# Substitutions in a helical minibinder against a Burkholderiaceae integrase

The target was an integrase from Burkholderiaceae: MAQSELARGKEGSATLVPSNTSAAEFLSELDAYLGTAKGLAEGTRRKYGRFVQGFLDGWCGDSSPNWQDLSIEDLRTYLRCELSSKRRRPSNSPIVALRAMLRFLAVRELVPPGLEETLPRIRRWRHATLPASLSSDDVDRLIKCVADAATFQPLRNTAIMLLLARTGMRATEVVHLSLDDVDWAGGIIHIRGAKSRRDRNLPLFRDVGRALVAYIKRERPSSSYRTIFLQAVTPARPFTDSSAISKIVRRALNRAGIVSARGAAHLLRHAAATNMLTRGTSFKNIADVLGHQSLQSTATYAKLDLPSLSRIAMPWPGERS

The starting binder had 63 residues: SDEEEIRRLLANAAVDIRQAGDAMRRLAASDDAEEIEDLSRRIDEYLDRAHYYLYRVIEILNR

Folding the sequences together gives this model.
Amino acid sequence: MAQSELARGKEGSATLVPSNTSAAEFLSELDAYLGTAKGLAEGTRRKYGRFVQGFLDGWCGDSSPNWQDLSIEDLRTYLRCELSSKRRRPSNSPIVALRAMLRFLAVRELVPPGLEETLPRIRRWRHATLPASLSSDDVDRLIKCVADAATFQPLRNTAIMLLLARTGMRATEVVHLSLDDVDWAGGIIHIRGAKSRRDRNLPLFRDVGRALVAYIKRERPSSSYRTIFLQAVTPARPFTDSSAISKIVRRALNRAGIVSARGAAHLLRHAAATNMLTRGTSFKNIADVLGHQSLQSTATYAKLDLPSLSRIAMPWPGERS
Amino acid sequence: SDEEEIRRLLANAAVDIRQAGDAMRRLAASDDAEEIEDLSRRIDEYLDRAHYYLYRVIEILNR
Repeated sequence: MAQSELARGKEGSATLVPSNTSAAEFLSELDAYLGTAKGLAEGTRRKYGRFVQGFLDGWCGDSSPNWQDLSIEDLRTYLRCELSSKRRRPSNSPIVALRAMLRFLAVRELVPPGLEETLPRIRRWRHATLPASLSSDDVDRLIKCVADAATFQPLRNTAIMLLLARTGMRATEVVHLSLDDVDWAGGIIHIRGAKSRRDRNLPLFRDVGRALVAYIKRERPSSSYRTIFLQAVTPARPFTDSSAISKIVRRALNRAGIVSARGAAHLLRHAAATNMLTRGTSFKNIADVLGHQSLQSTATYAKLDLPSLSRIAMPWPGERS
Repeated sequence: SDEEEIRRLLANAAVDIRQAGDAMRRLAASDDAEEIEDLSRRIDEYLDRAHYYLYRVIEILNR
């Protein structure tokens, strides 16, 4: 992947007279690719565009970029300048912007694929501080912080947090959950499978059900929309995507004194699975308490105490020792 | 046997929970928007499988 490969730049593909004859045209094409093909937010695309423009200004000035002349050292020189000259905390933004540029150039067959891996390693200037998992007590404390009447949309956000933390629903499933999906009499939430995923049923846990009722009756605005959760805007509308759920969870974590973290909604889903796994393994402990030595002993216990096993497997709300 | 099935389901869930946790740590450390999207998708897939296995265990226990 040496400099010579960059300089050689697929000589056979030089027949593609670049439609990006100007830096401005290239930046427009990159922005479209990042928006349409990669789904990046407008703010992120503007930031990437500024860094790529800065690189092009230094590398080819007012001339059109000649990608056959691009070397990895040109990229590294720019990055050294950007990372060493900043007055505040170093940022990975120029590195990731140039990686995005190189991936786009590889799609256009103007550079070898994988070249972005040759750029300097991104230094972690912010440590990931998410705990490996949230305990049940952590989740309860987080819910209490969100439920404080002084917070924004406390009933809505409590119900959202409980759905994620108790049932392990995806943030996208929470966004699309309909009033018609809750079977109150049966105690079931019907989850519609998206695309190739199958429909499934989840139990309507008592605390989840209470939180949903509280939101629907006291905080949810009147609406013709059937989705349970609505943005607090005028006129009220459903959420557009799951990123809003992630923001709600992240704000709740911050309010609870847990450092802001990417993937906050996943943390609650992970806590749900971890808690269920922990409860599932308690059947082994139950068998051990009865003095069982074998699988036969375990089967005998299961036959004798089905209600106790059901209570362990179907957690609370609020189950205590 | 139901016990053997439950043990297998729990073991599979535990693997997916660990993989989700590892990917979540990588997600938290990443500033690369394309990597963030890919990791987010994979975390959801791991957790989908883990929850599927766990709800299967609950279903067996309620029979």

The binder's two helices lay across a site with both hydrophobic and basic surfaces. Binder L10, A14, I17 and L54 covered a hydrophobic patch around target A273, M276 and L277. The middle of the binder faced target R170, H266, R269 and H270, while its acidic turn reached target K38, N92 and R103.

All structures and binding outcomes here were predicted by computation, and none was measured. Each design was made from the best one so far, called the reference, and compared with it.

## L27→F + D44→N

With L27→F + D44→N, the modelled interaction got stronger, and this design became the reference. Leucine had rested against target R262. Phenylalanine also reached target G263 and H266, and a backbone hydrogen bond to R262 appeared. Binder N44 stayed against target R170, replaced the salt bridge to R269 with a hydrogen bond and let go of H266, which bonded to binder S40 instead. The ring's broader surface may have helped, but the two substitutions were not separated.

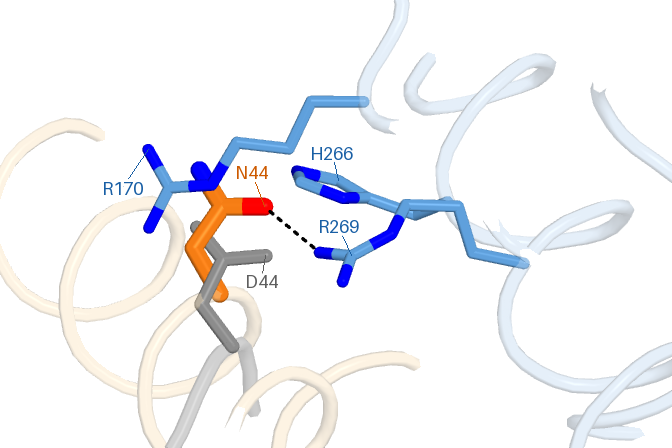
D44→N beside target R170, H266 and R269, with the old side chain gray, the new one orange and target residues blue. Here and below, any dashes link polar atoms that lie close in one sampled model; only those that persist from model to model count as bonds in the text.

## A20→K + S40→V

The modelled interaction became far weaker with A20→K + S40→V. Binder A20 had only grazed target H270, and binder S40 had hydrogen-bonded to target H266. The variant could not be placed reliably, so any explanation is tentative: lysine may have been too long and too positive for this basic surface, and valine lacked serine's hydroxyl.

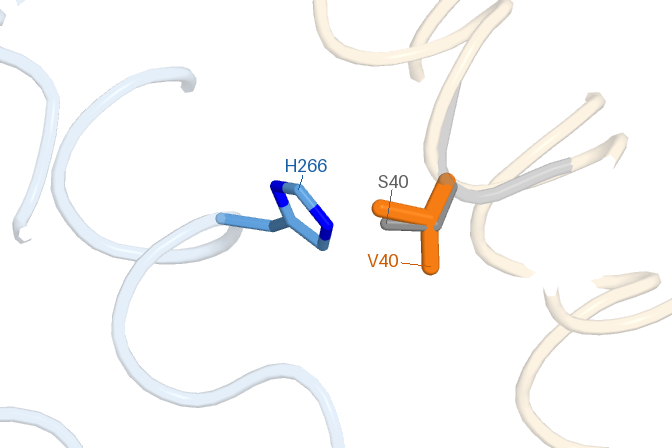
S40→V near target H266, with the variant laid onto the reference pose.

## D31→Y

D31→Y left the modelled interaction about the same and was not kept. The aspartate, in the binder's loop, had hydrogen-bonded to target N92, whereas tyrosine found no lasting partner. The pose shifted, and binder E34 lost its salt bridge to target R103. These polar contacts apparently contributed little.

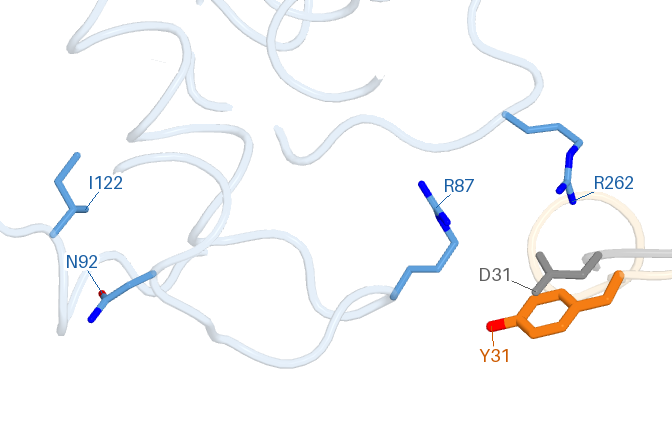
D31→Y with target R87, N92, I122 and R262.

## E3→D + E34→D

Shortening two acids, E3→D + E34→D, made no appreciable difference to the modelled interaction, so the reference stood. Binder E3 had brushed target F283, while binder E34, early in helix 2, had lain against target K38 and paired with R103. Neither aspartate held a steady contact, and in the shifted pose binder D32 also left target V96 and R103. Again, individual contacts at the turn seemed dispensable.

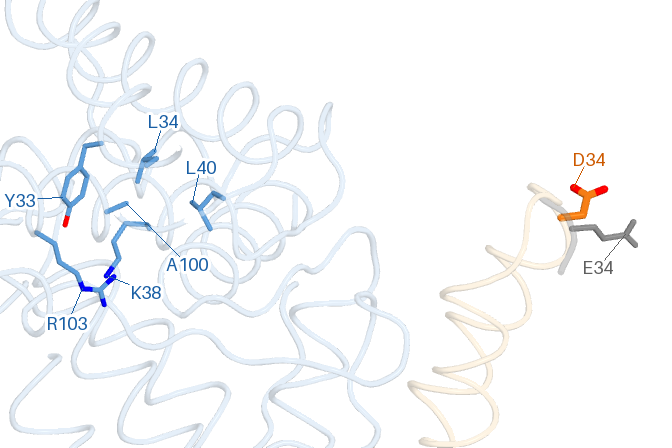
E34→D among target residues including K38, L40 and R103.

## E3→K + F27→A

After E3→K + F27→A, the modelled interaction was essentially unchanged, and neither substitution was carried forward. Binder K3 formed a salt bridge with target D288. Binder A27 kept the backbone hydrogen bond to target R262 but lost the ring's packing, and binder S40 lost its bond to target H266. Either the new salt bridge offset these losses, or the ring mattered little.

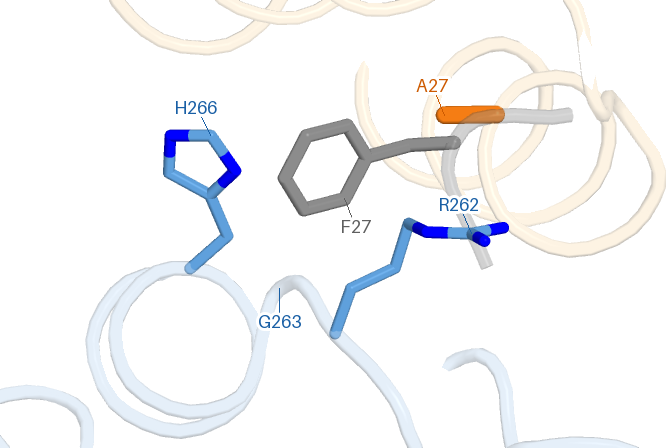
F27→A beside target R262, G263 and H266.

## L54→V

L54→V made the modelled interaction far weaker. From helix 2, leucine had spanned target A273, M276 and L277, of which valine reached only M276. The binder shifted, pulling its L10 off target G280 and its A14 off target L277. Leucine's reach probably helped seat both helices on the hydrophobic patch.

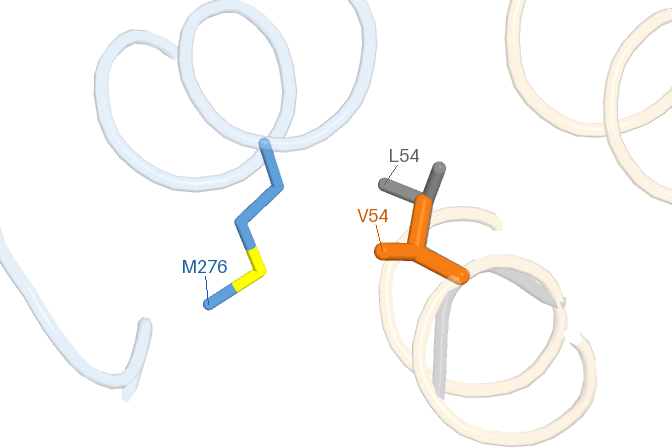
L54→V beside target M276, with the old binder laid onto the new pose.

## I17→T

The modelled interaction held roughly level with I17→T, which was not adopted. In helix 1, threonine preserved the backbone hydrogen bond to target H270 and the packing against H270 and L277. Contact with target A273 disappeared, and binder L10 came away from target L277 and G280. Threonine's branched shape, similar to isoleucine's, may explain the tolerance.

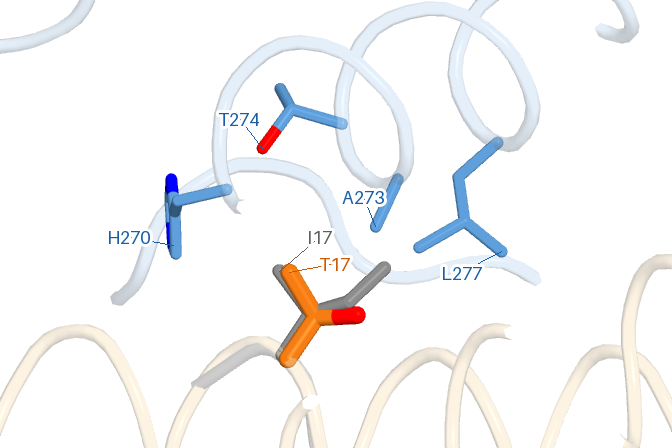
I17→T with target H270, A273, T274 and L277, the old binder laid onto the new pose.

## D31→K + I58→H

Combining D31→K + I58→H gave a much weaker modelled interaction, with no dependable pose. Binder D31 had bonded to target N92, and binder I58 had just skimmed target M276. Since D31→Y had lost the same bond harmlessly, likelier causes were a positive charge near target arginines or a polar ring beside the hydrophobic patch.

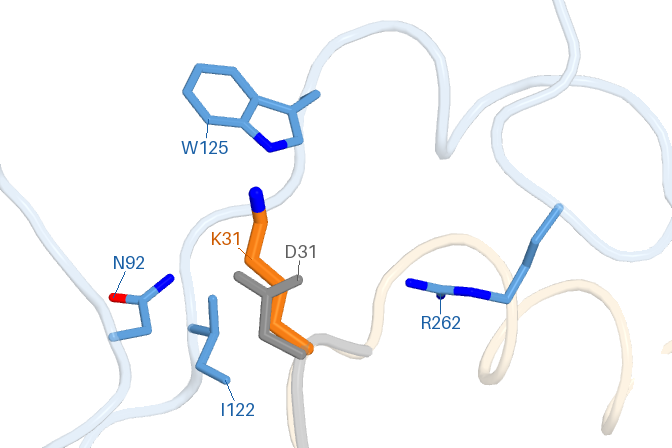
D31→K near target N92, I122, W125 and R262, superimposed on the reference pose.

## L10→F + D48→M

L10→F + D48→M weakened the modelled interaction greatly. Binder L10 had fitted against target L277 and G280, and binder D48 had formed salt bridges with target R170, R197 and R269. No convincing arrangement emerged for the variant. The ring may have crowded its site, or methionine may have left the arginine cluster without a countercharge.

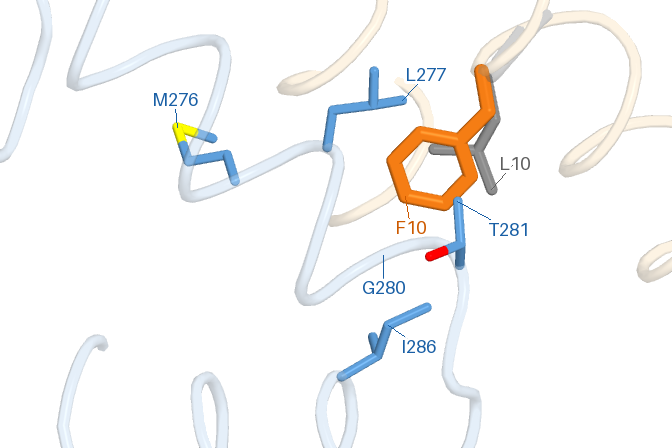
L10→F near target L277, G280 and I286, superimposed on the reference pose.

## E37→R

With the charge reversal E37→R, the modelled interaction got far weaker. Binder E37, in helix 2, had had no stable partner, and the variant had no reliable pose, so contacts did not explain the result. Longer-range repulsion from this basic site was one possibility.

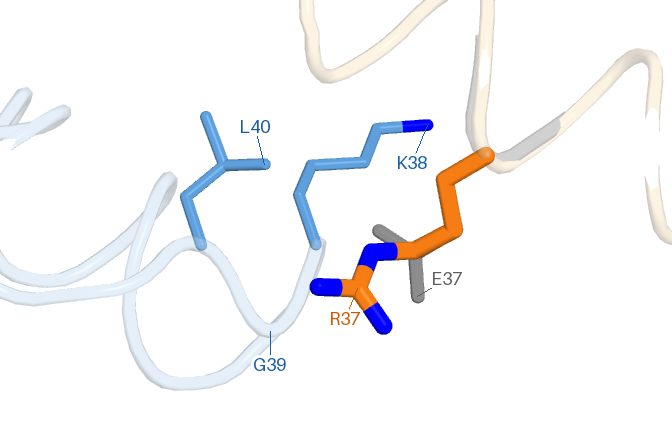
E37→R near target K38, G39 and L40, laid onto the reference pose.

## D32→Y + I58→M

A far weaker modelled interaction followed D32→Y + I58→M. Binder D32 had touched target V96 and paired with R103, while binder I58 had been marginal to the interface. The variant's placement was uncertain. An earlier design had shed those loop contacts without penalty, so tyrosine's bulk, the lost charge or the methionine seemed more plausible causes.

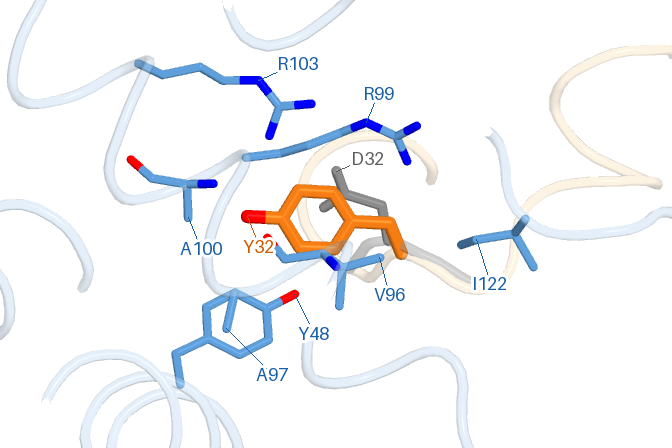
D32→Y near target Y48, V96 and R103, laid onto the reference pose.

## D32→S + N44→I

For D32→S + N44→I, the modelled interaction was much weaker, and no pose could be trusted. Serine removed the charge facing target R103, and isoleucine's side chain could not replace asparagine's hydrogen bond to target R269. Lost negative charge would fit both substitutions at binder position 32, although neither was tested alone.

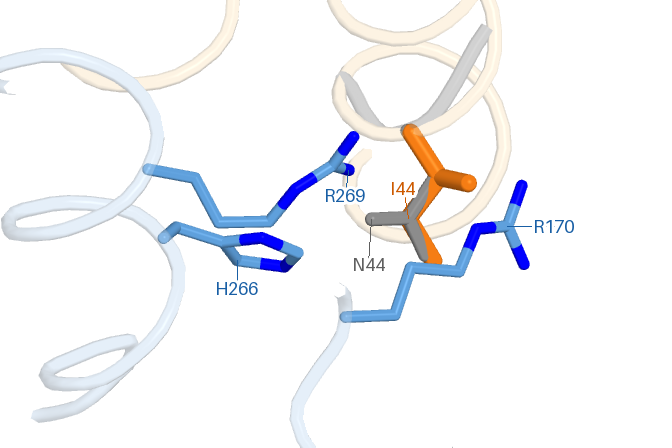
N44→I beside target R170, H266 and R269, superimposed on the reference pose.

## Y55→M

Y55→M weakened the modelled interaction. The helix 2 tyrosine had hydrogen-bonded to the backbone of target T167 and lain against L202, P203 and M276. Methionine touched target T167, L202 and M276 but lost the bond and the P203 contact, and the pose moved. This spot seemed to prefer a ring with a polar tip.

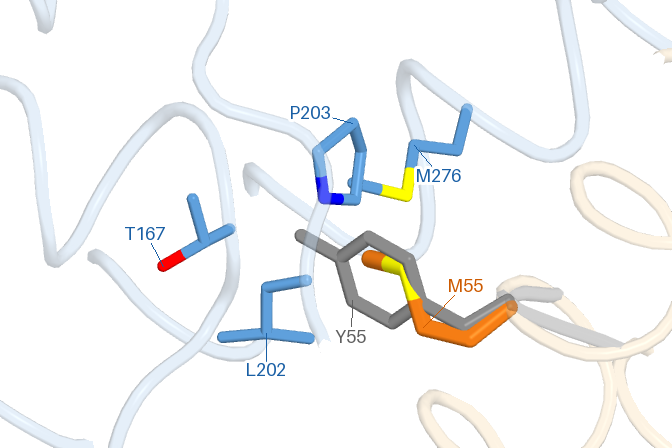
Y55→M with target T167, L202, P203 and M276, the old binder laid onto the new pose.

## M24→E + Y52→H

M24→E + Y52→H strengthened the modelled interaction, and both entered the reference. In helix 1, methionine had contacted target A132, H266, L267 and H270, whereas glutamate concentrated on H266 and hydrogen-bonded to it. Binder F27, L47 and D48 gained packing against target A264, H266 and R170, respectively, although binder I17 lost target H270. Binder position 52 had no steady contact before or after, making the glutamate the likelier, though unproven, contributor.

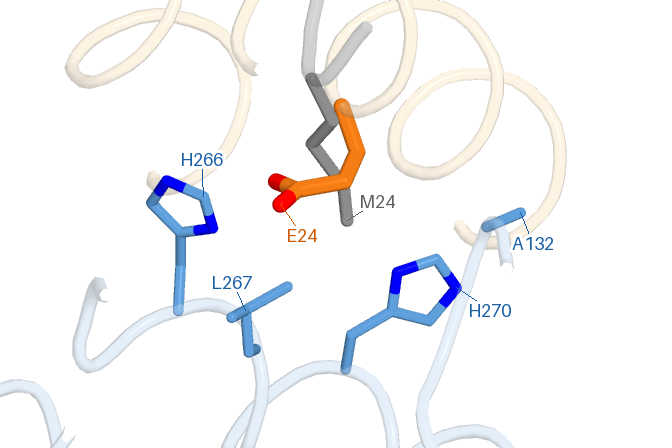
M24→E with target A132, H266, L267 and H270.

## E3→Q + L54→A

The modelled interaction got weaker with E3→Q + L54→A, and the reference stayed. Binder position 3 exchanged packing against target L295 for a glancing contact with H292. Alanine, like valine before it, kept target M276 but lost A273 and L277. As other designs altered at position 3 had been neutral, the shortened side chain at 54 was the probable cause.

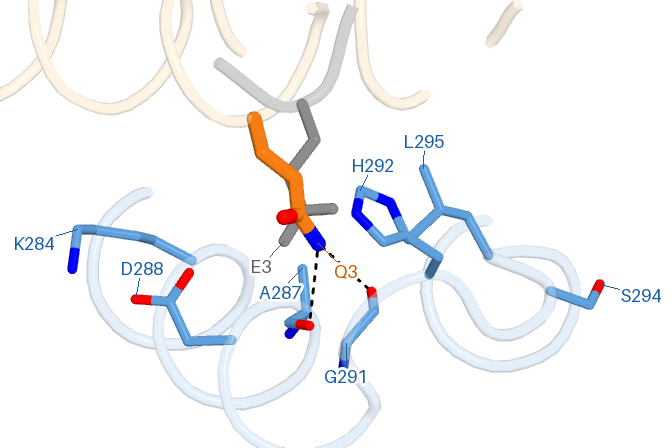
E3→Q among target residues including D288, H292 and L295.

## H51→F

H51→F made the modelled interaction stronger and was kept. The helix 2 histidine had sat against target G168, A272 and A273 and hydrogen-bonded to the backbone of R269. Phenylalanine gave up that bond, retained the packing and extended it to target R269 and M276. Elsewhere, binder I17 regained its backbone bond to target H270, while some contacts near the binder's N-terminus disappeared. Nonpolar coverage here appeared to outweigh the histidine's hydrogen bond.

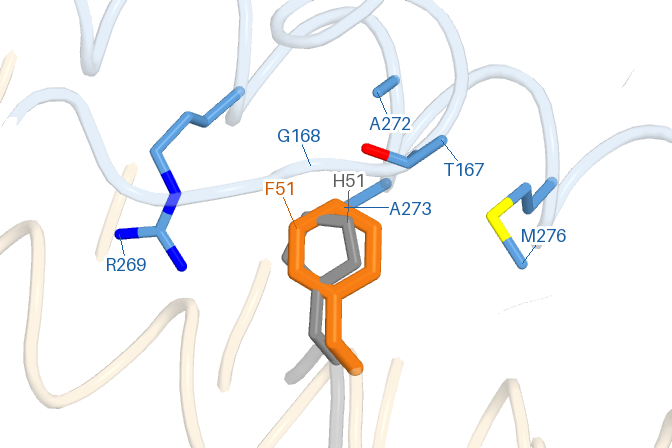
H51→F with target T167, G168, R269, A272, A273 and M276.

## L27→F + D44→N + M24→E + Y52→H + H51→F

The best design carried these five substitutions, and its modelled interaction was far stronger than the starting binder's, with a confidently predicted interface.

Its sequence was: SDEEEIRRLLANAAVDIRQAGDAERRFAASDDAEEIEDLSRRINEYLDRAFHYLYRVIEILNR

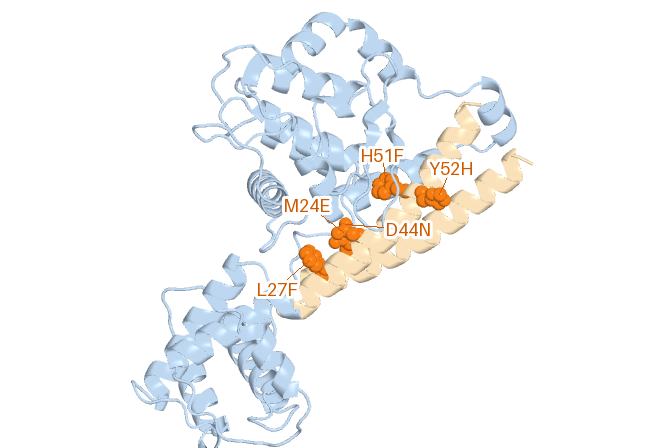
The final complex, with the target pale blue, the binder pale orange and side chains that differ from the start as orange spheres.

## What this target wants

The predictions favored a well-filled hydrophobic face on binder helix 2: phenylalanine at 51, leucine at 54 spanning target A273, M276 and L277, and tyrosine at 55 reaching the backbone of target T167. Single substitutions supported each of these preferences.

Toward target R170, R262, H266 and R269, they favored a binder with glutamate at 24, phenylalanine at 27, asparagine at 44 and aspartate at 48, though that evidence came from paired substitutions and the ring at 27 may be optional. Binder positions 3, 17, 31 and 34 tolerated at least some change.

The predictions argued against shortening binder L54, replacing Y55 with methionine or placing arginine at 37. More tentatively, they disfavored adding positive charge along the binder's turn and middle, or replacing its polar residues at 40, 44 and 48 with hydrophobic ones.